The target was small ribosomal subunit protein bS20 from Desulforamulus reducens: MPNIKSAIKRVEITKARTIRNASIKSAVKTAIRRYEEALAKADKEVAETALRNAMVAVDKAVTKGVLHKNAAARKKSRLTKRFNKIAG

The starting binder was an antibody Fv: VH: QITLKESGPTLVKPTQTLTLTCSFSGFSLTTSRIGVGWIRQPPGKALEWLALIEEDDTTYHTTSLKTRLTISKDTSKNQVVLTMTNMDPVDTATYYCARTIEIKGDGTDAADIWGQGTTVTVSS VL: ELVLTQPPSVSAAPGQKVTISCSGSSSYNGFYGISWYQQLPGTAPKLLIYDDDQRPSGIPDRFSGSKSGTSATLGITGLQTGDEADYYCGTWDEKTLAYVFGGGTELTVL

Predicted structure:
């Protein structure tokens, strides 16, 4: 039998990463939704804060391997572009 | 009520350029998170996504056809135009335009309203 | 390049439940949600499910979606002969910046 203690530890690590990854994905979805809601209301101050929060969530998703870095760069650029249209 | 309708030639000869127009109503391509995309379906085959243009002029194209496809819009006319160069008999398909929505801040999450499609035959 | 794999066909009797799977290739990380489309014979596709499990207005709740890891499932309960159609899954491929459809599943109601 292979190292049973090592196999048990890998299952626990994989389960924890799955839960963490789902939480990270949810945080990005929530942050973007809040940002888009603020844009729809034309509330520039709330939208600016929500944009910064979305940027942080996207960057964390990249650091944790949940989102590819090139996709994150495009997502951040597009979010900023939309904000700049409202802000003038 | 949201509608989209495809128009253009139904018969094209090999090597010619196909131009298709999507005319839509019930929404404007000035609304955030809204785009218009093109999808085709060869007879008896699966759906194949082609291209997308969004309200902010961002465009996307399927990798395999990127050099043959151009997508543009005329917001004042509520139209989106797809151009596909160097047509070949294998490009024979029904071509659909569809409204797209995005949730994640780029690209598209779904095509929520489709046109009826237009059939294009490429034959000599 | 992302590939979405669906069974070519499924079948079930009226009143039964059927599931249709959609498996993402190794490059699918699950960040972008899976959408499901119904294409009745001779018609344009119609959106049934988006973002894994959300139903647009007008879609009955006997259609449901779920996703576990990189695999998504469309469930249809109370199967009707009018449900005979081709069903496609789709999602955004962030590497190629393109939308991808699965190969489609033909549902037969026996």
């Amino acid at each position: 039998m292979p190292n049973i203690k090592s196999a048990i530890k890998r299952v626990e690590i994989t389960k924890a990463r799955t839960i963490r990854n789902a939480s990270i994905k949810s945080a990005v979805k929530t942050a973007i939704r809040r940002y888009e809601e603020a844009l729809a209301k034309a509330d520039k101050e709330v939208a600016e804060t929500a944009l910064r929060n979305a940027m942080v969530a996207v960057d964390k998703a990249v650091t944790k391997g949940v989102l590819h870095k090139n996709a994150a760069a495009r997502k951040k650029s597009r979010l900023t572009k939309r904000f700049n249209k409202i802000a003038g | 009520q949201i509608t989209l309708k495809e128009s253009g030639p139904t018969l094209v000869k090999p090597t010619q350029t196909l131009t298709l127009t999507c005319s839509f109503s019930g929404f404007s391509l000035t609304t955030s998170r809204i785009g218009v995309g093109w999808i085709r379906q060869p007879p008896g085959k699966a759906l194949e996504w082609l291209a997308l243009i969004e309200e902010d002029d961002t465009t996307y194209h399927t990798t395999s056809l990127k050099t043959r496809l151009t997508i543009s819009k005329d917001t004042s006319k509520n139209q989106v135009v797809l151009t596909m160069t160097n047509m070949d008999p294998v490009d024979t398909a029904t071509y659909y335009c569809a409204r797209t929505i995005e949730i994640k801040g780029d690209g598209t999450d779904a095509a929520d309203i489709w046109g009826q499609g237009t059939t294009v035959t490429v034959s000599s | 390049e992302l590939v979405l794999t669906q069974p070519p066909s499924v079948s079930a009797a009226p009143g039964q439940k059927v599931t249709i799977s959609c498996s993402g290739s190794s490059s699918y990380n699950g960040f972008y949600g899976i959408s499901w489309y119904q294409q009745l014979p001779g018609t344009a596709p119609k959106l049934l499910i988006y973002d894994d499990d959300q139903r647009p207005s007008g879609i009955p709740d006997r259609f449901s979606g779920s996703k576990s890891g990189t695999s998504a499932t469309l469930g249809i309960t109370g199967l009707q002969t009018g449900d005979e159609a081709d069903y496609y899954c789709g999602t955004w491929d962030e590497k190629t910046l393109a939308y991808v459809f699965g190969g489609g599943t033909e549902l037969t109601v026996l």

All structures and verdicts on binding here come from computation, not experiment. Numbering runs sequentially along each chain. Binder residues are marked VH or VL, and unmarked residues belong to the target.

The site was largely helical and strongly basic. In the starting model, VH carboxylates paired with Lys75, Arg78, Arg82 and Lys85. VL Phe31 rested against Val28, Leu67 and Lys75, while CDR-L3 reached His68, Ala71 and Arg74.

In trial 1, with VH S32R, VH E102D and VL E94M, predicted association deteriorated. VH Ser32 had lain near Glu36 and Arg82, VH Glu102 had formed salt bridges with Arg78 and Arg82, and VL Glu94 had rested on His68 and Ala71. The variant could not be placed reliably, and no single change could be blamed. The starting design was retained.

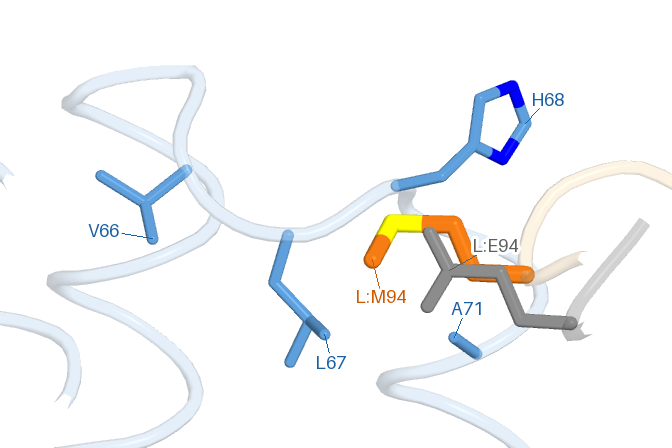
VL E94M, with the old side chain in gray, the new one in orange, and target Val66, Leu67, His68 and Ala71 in blue. The close-ups each come from a single predicted structure, whose polar contacts are dashed; the text counts only contacts that most of the models share.

When trial 2 introduced VH D106E into CDR-H3, modelled binding improved. The aspartate had paired with Lys75. The glutamate, one methylene longer, paired with Lys29 and held Lys75 through a backbone hydrogen bond. The pose shifted, adding salt bridges from VH Glu54 to Arg74 and VH Asp56 to Lys81, while VL Asp51 lost Lys29. The benefit probably reflected this wider rearrangement, and the change was kept.

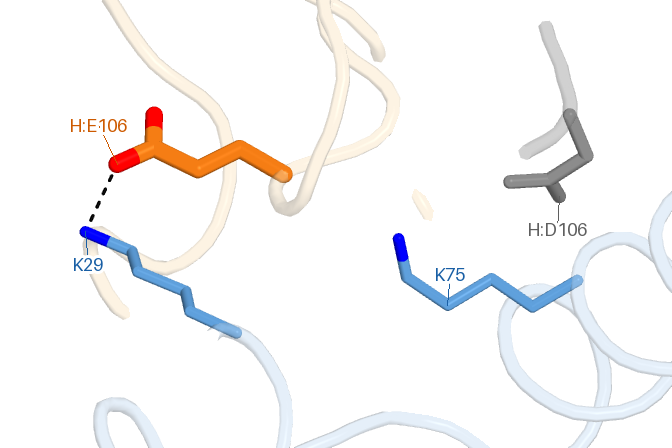
VH D106E with target Lys29 and Lys75, the old binder laid onto the new pose.

Once VH G107Y and VL F31E were in the sequence in trial 3, predicted affinity was far lower, and both were discarded. VH Gly107 had skirted Arg74 and Lys75, while VL Phe31 had covered Lys25, Val66, Leu67 and Lys75. No dependable pose emerged. Crowding by the tyrosine or loss of the phenyl ring could each have contributed.

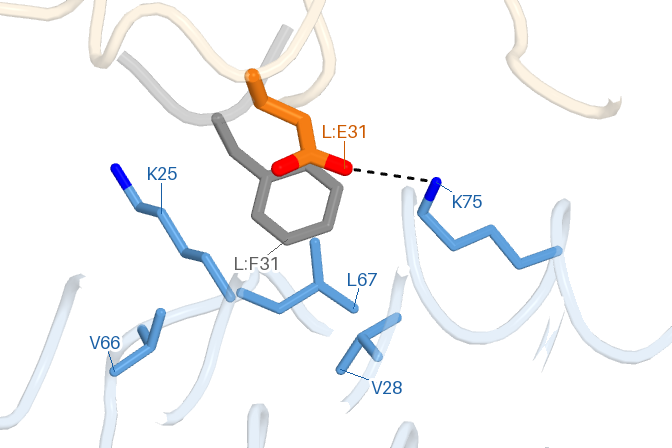
VL F31E with target Lys25, Val28, Val66, Leu67 and Lys75.

Upon VH T31P and VH E102D in trial 4, the complex was predicted to form more readily. VH Thr31 had made no lasting contact, and the proline only grazed Lys85. The shorter VH Asp102 kept the salt bridge to Arg78 but gave up Arg82. Nearby, VH Asp109 gained a bridge to Arg78, although VH Glu106 lost its bridge to Lys29. Proline may have stiffened CDR-H1, but the two effects were not separated. Both changes were carried forward.

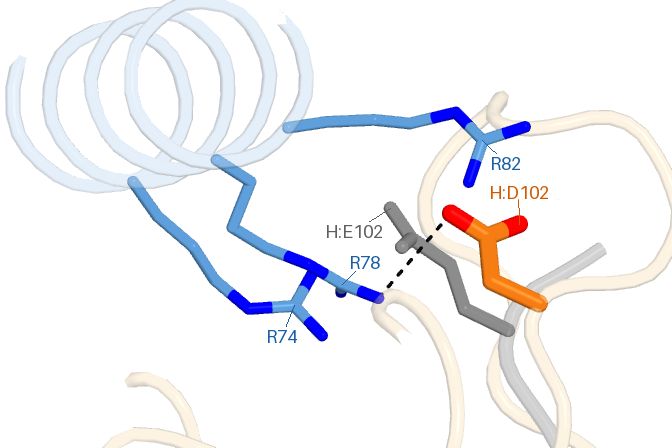
VH E102D with target Arg74, Arg78 and Arg82.

In trial 5, VH Y60F and VL E94S greatly weakened computed binding and were dropped. VH Tyr60 had hydrogen-bonded to Arg74, and VL Glu94 to the backbone of His68. Phenylalanine lacks the hydroxyl and serine has little reach, so both bonds may have been lost, though there was no trustworthy pose to confirm this.

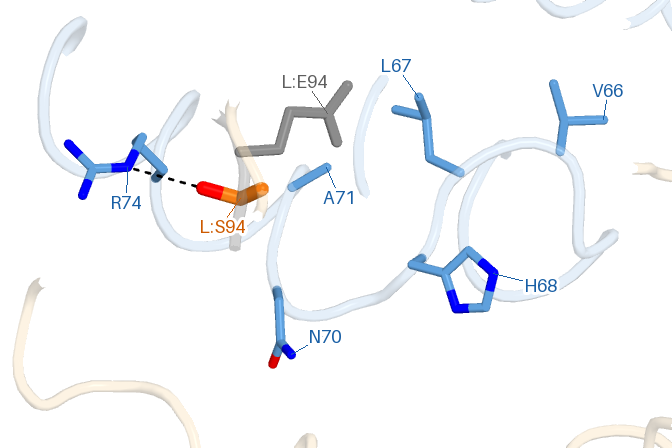
VL E94S with target residues including His68, Ala71 and Arg74.

With VH S32G and VH G35H in trial 6, modelled association improved. VH Ser32 had hydrogen-bonded to Arg82, whereas glycine only brushed Arg78, Lys81 and Arg82. The histidine just reached Arg78 from a position previously out of steady contact. Some hydrogen bonds disappeared elsewhere, but Lys81 gained packing from VH Pro31 and a salt bridge from VH Glu54, suggesting that CDR-H1 had settled more favorably against the helix. This became the best design so far.

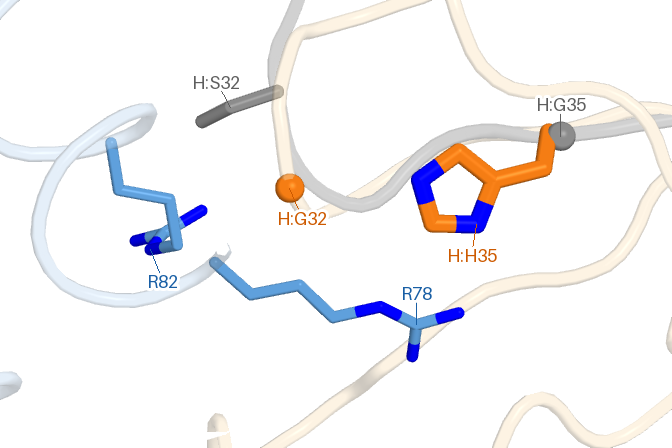
VH S32G and VH G35H with target Arg78 and Arg82, the old binder laid onto the new pose.

When VH K104N and VH D109Q entered that design in trial 7, predicted binding declined sharply. VH residue 104 touched the target only lightly as either lysine or asparagine. VH Asp109, however, had formed a salt bridge with Arg78, which neutral glutamine could not replace. That loss offered the likelier explanation, although it was not tested alone. Neither change was kept.

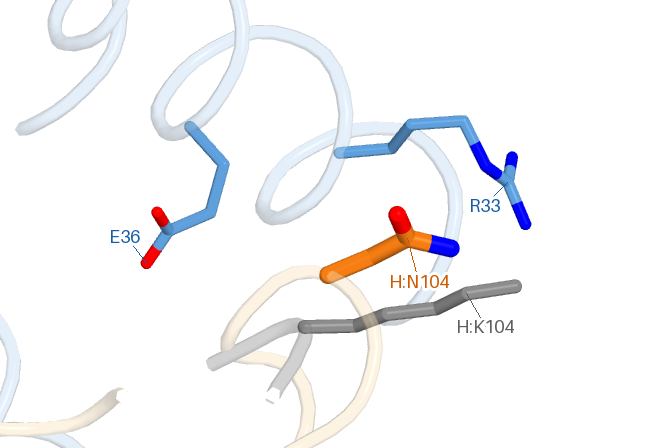
VH K104N with target Arg33 and Glu36.

Once VH T108Y was in place in trial 8, expected affinity was lower, so threonine stayed. Neither side chain contacted the target consistently, leaving no direct explanation. The bulky ring may have acted through neighboring loops, since VL Phe31 lost its packing on Lys75 and VL Leu97 on Ala71.

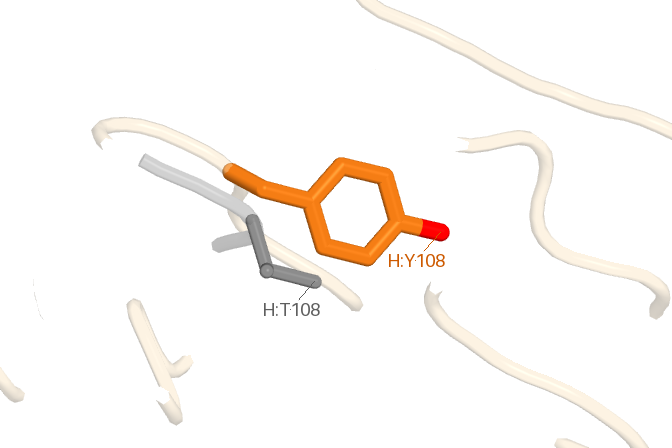
VH T108Y, with no target residue close enough to be drawn.

Upon VH G32N in trial 9, the modelled complex formed less readily. Asparagine lay against Arg78 and Arg82, which glycine had scarcely touched, and VH His35 gained a hydrogen bond to Arg78. These added contacts did not explain the decline. The loop may have preferred the small size or backbone freedom of glycine, which was retained.

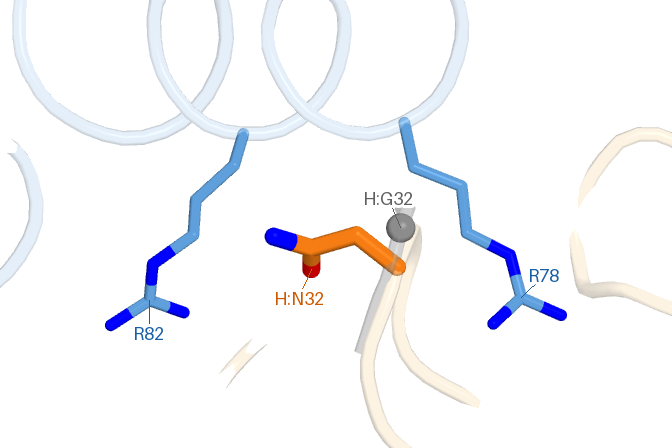
VH G32N with target Arg78 and Arg82.

In trial 10, the VH changes P31V, R33P and K104A weakened predicted binding severely. Valine kept the contacts of VH Pro31 with Lys81 and Lys85 and added Arg82. Replacing VH Arg33 removed a positive charge near Arg82 but left no stable contact, while VH Ala104 remained as peripheral as the lysine. Moving the proline may have distorted CDR-H1, and VL also lost contacts with Ala71 and Arg74. All three changes were discarded.

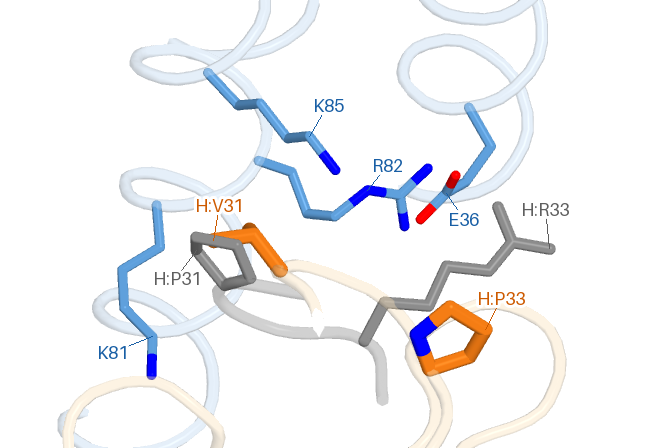
VH P31V and VH R33P with target Glu36, Lys81, Arg82 and Lys85.

With VH E54G in trial 11, computed association deteriorated greatly. This CDR-H2 glutamate had bridged both Arg78 and Lys81, and without it the binder found no convincing pose. Because the change came alone, it showed that the position mattered, probably through charge pairing, although glycine could also have loosened the loop. Glutamate stayed.

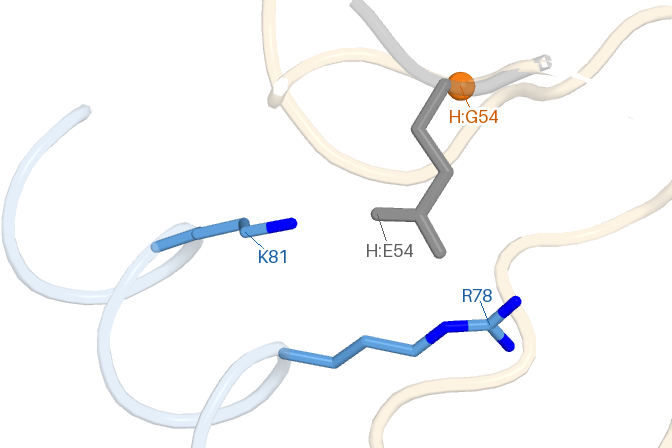
VH E54G with target Arg78 and Lys81, the variant laid onto the earlier design's pose.

When trial 12 introduced VH G105M and VL F31E, modelled binding declined. Methionine reached Tyr35, Glu36, Leu79 and Arg82, where glycine had made only glancing contact with the target. VL Glu31 kept Leu67 and formed a salt bridge with Lys75, but lost the ring's packing on Lys25, Val28 and Val66. As in trial 3, a carboxylate may have been poorly suited to this partly nonpolar patch. The pair was set aside.

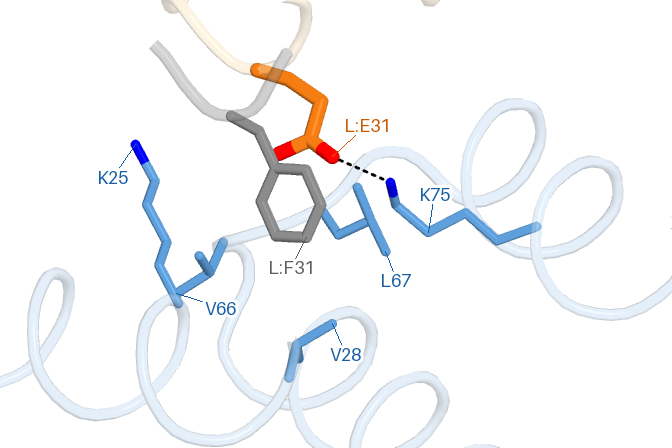
VL F31E beside target Lys25, Val28, Val66, Leu67 and Lys75.

Once the VL changes Y32G, W92E and E94D were present in trial 13, predicted affinity was higher. VL Trp92 had leaned on Arg74, and glutamate now formed a salt bridge with it. VL Gly32 gave up the tyrosine's contacts with Ala71 and Arg74, while VL Asp94 kept the backbone hydrogen bond to Ala71 but released His68. VH Gly32 and VH Gly105 also gained backbone hydrogen bonds to Arg82. Charge pairing at Arg74 plausibly helped, but the gain belonged to the three changes together, and all were kept.

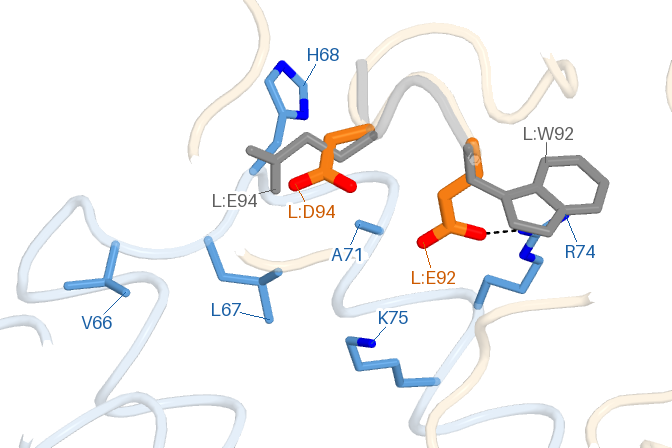
VL E94D and VL W92E with target residues including His68, Ala71 and Arg74.

Upon VL N29R in trial 14, the complex was predicted to form about as readily. Asparagine had made hydrogen bonds with Lys25 and the Val66 backbone, whereas arginine lay along Val66, Leu67 and His68. The new packing apparently offset the lost bonds, and the change was not adopted.

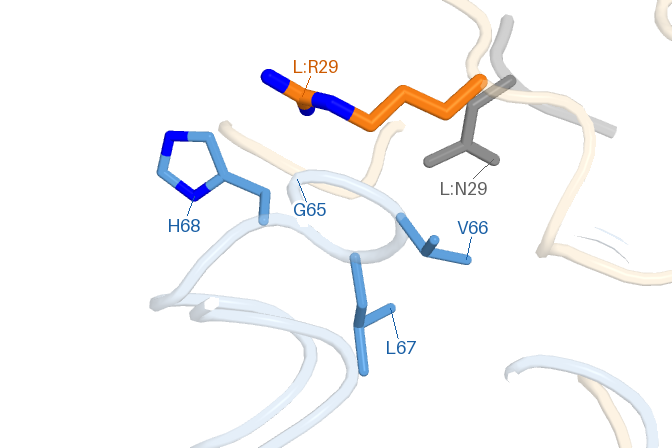
VL N29R with target Gly65, Val66, Leu67 and His68.

In trial 15, VH E54Y and VH D56T greatly weakened modelled binding and were rejected. VH Glu54 had paired with Arg78 and Lys81, and VH Asp56 with Lys81. The binder now took a different pose, with tyrosine on Lys85 and threonine on Ile86. Together with trial 11, this suggested that negative charge in CDR-H2 helped to position the Fv along the helix.

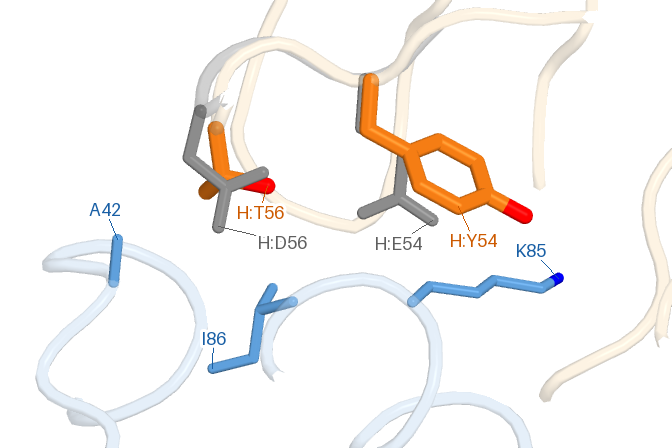
VH E54Y and VH D56T with target Ala42, Lys85 and Ile86, the old binder laid onto the new pose.

With VH Y60D in trial 16, computed association seemed to hold. Tyrosine's packing against Arg74 gave way to a salt bridge. Arg74 already had a partner in VL Glu92, so another carboxylate may have offered little beyond what the ring had supplied. The best design so far kept its tyrosine.

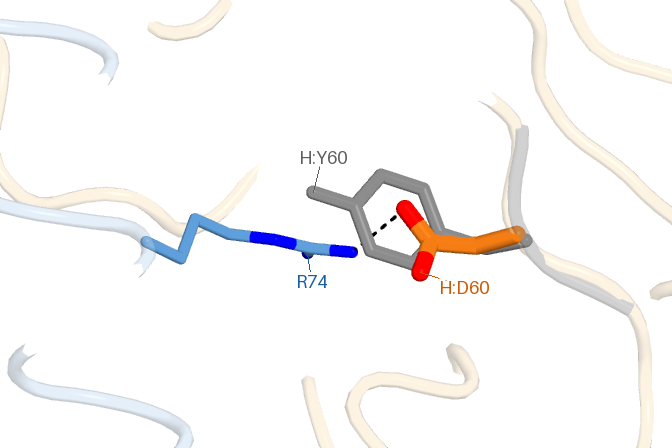
VH Y60D with target Arg74.

When VH D56K and VL F31W were introduced in trial 17, predicted binding declined. Lysine lost the aspartate's salt bridge to Lys81 and found no steady partner, while VH Pro31 came away from Lys81 and Lys85. Tryptophan covered much the same patch as phenylalanine, adding Ala61 but losing Lys75. The charge reversal seemed the likelier cause, though the larger ring could not be excluded. Neither change was kept.

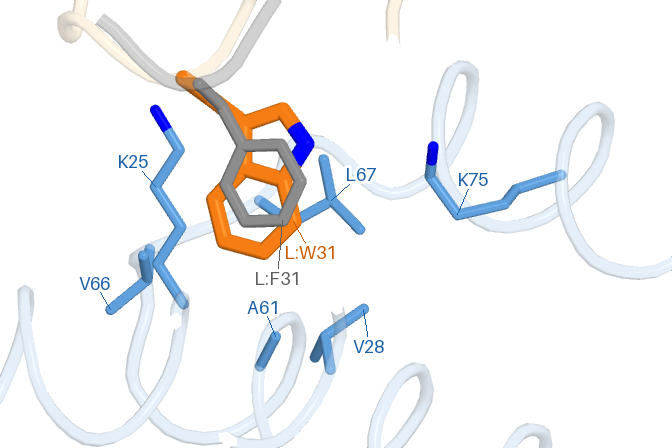
VL F31W with target Lys25, Val28, Ala61, Val66, Leu67 and Lys75.

The best design overall came from trial 13 and was predicted to bind far better than the start. It carried T31P, S32G, G35H, E102D and D106E in VH, and Y32G, W92E and E94D in VL.

Its sequence was: VH: QITLKESGPTLVKPTQTLTLTCSFSGFSLTPGRIHVGWIRQPPGKALEWLALIEEDDTTYHTTSLKTRLTISKDTSKNQVVLTMTNMDPVDTATYYCARTIDIKGEGTDAADIWGQGTTVTVSS VL: ELVLTQPPSVSAAPGQKVTISCSGSSSYNGFGGISWYQQLPGTAPKLLIYDDDQRPSGIPDRFSGSKSGTSATLGITGLQTGDEADYYCGTEDDKTLAYVFGGGTELTVL

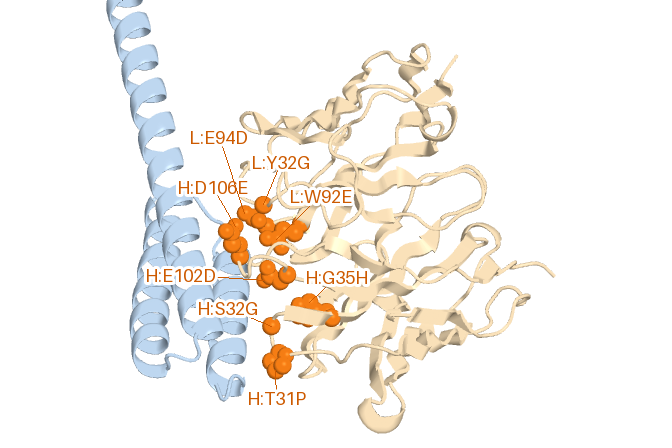
The whole final complex, with the target in pale blue, the binder in pale orange and side chains that differ from the start as orange spheres.

Against this target, the predictions favored well-placed carboxylates along the basic helix. VH Glu54 and VH Asp56 held Lys81, while VH Glu54, VH Asp102 and VH Asp109 converged on Arg78. VH Asp102 also reached Arg82, and VL Glu92 paired with Arg74. Single changes supported glutamate at VH 54, glutamate over aspartate at VH 106, and glycine over asparagine at VH 32. Proline at VH 31 and histidine at VH 35 packed against the same helix, though each was favored only in combination. The patch around Val28, Val66 and Leu67 appeared to suit an aromatic side chain, supplied by VL Phe31.

The predictions disfavored designs that removed or reversed the CDR-H2 charges, neutralized VH Asp109, put an acid at VL 31, or placed tyrosine at VH 107 or VH 108, although most of these were tested alongside other changes. Extra contacts or salt bridges were not enough in themselves. The favored binder combined acids facing the basic helix, a ring on the nonpolar patch, and glycines where its backbone approached the target.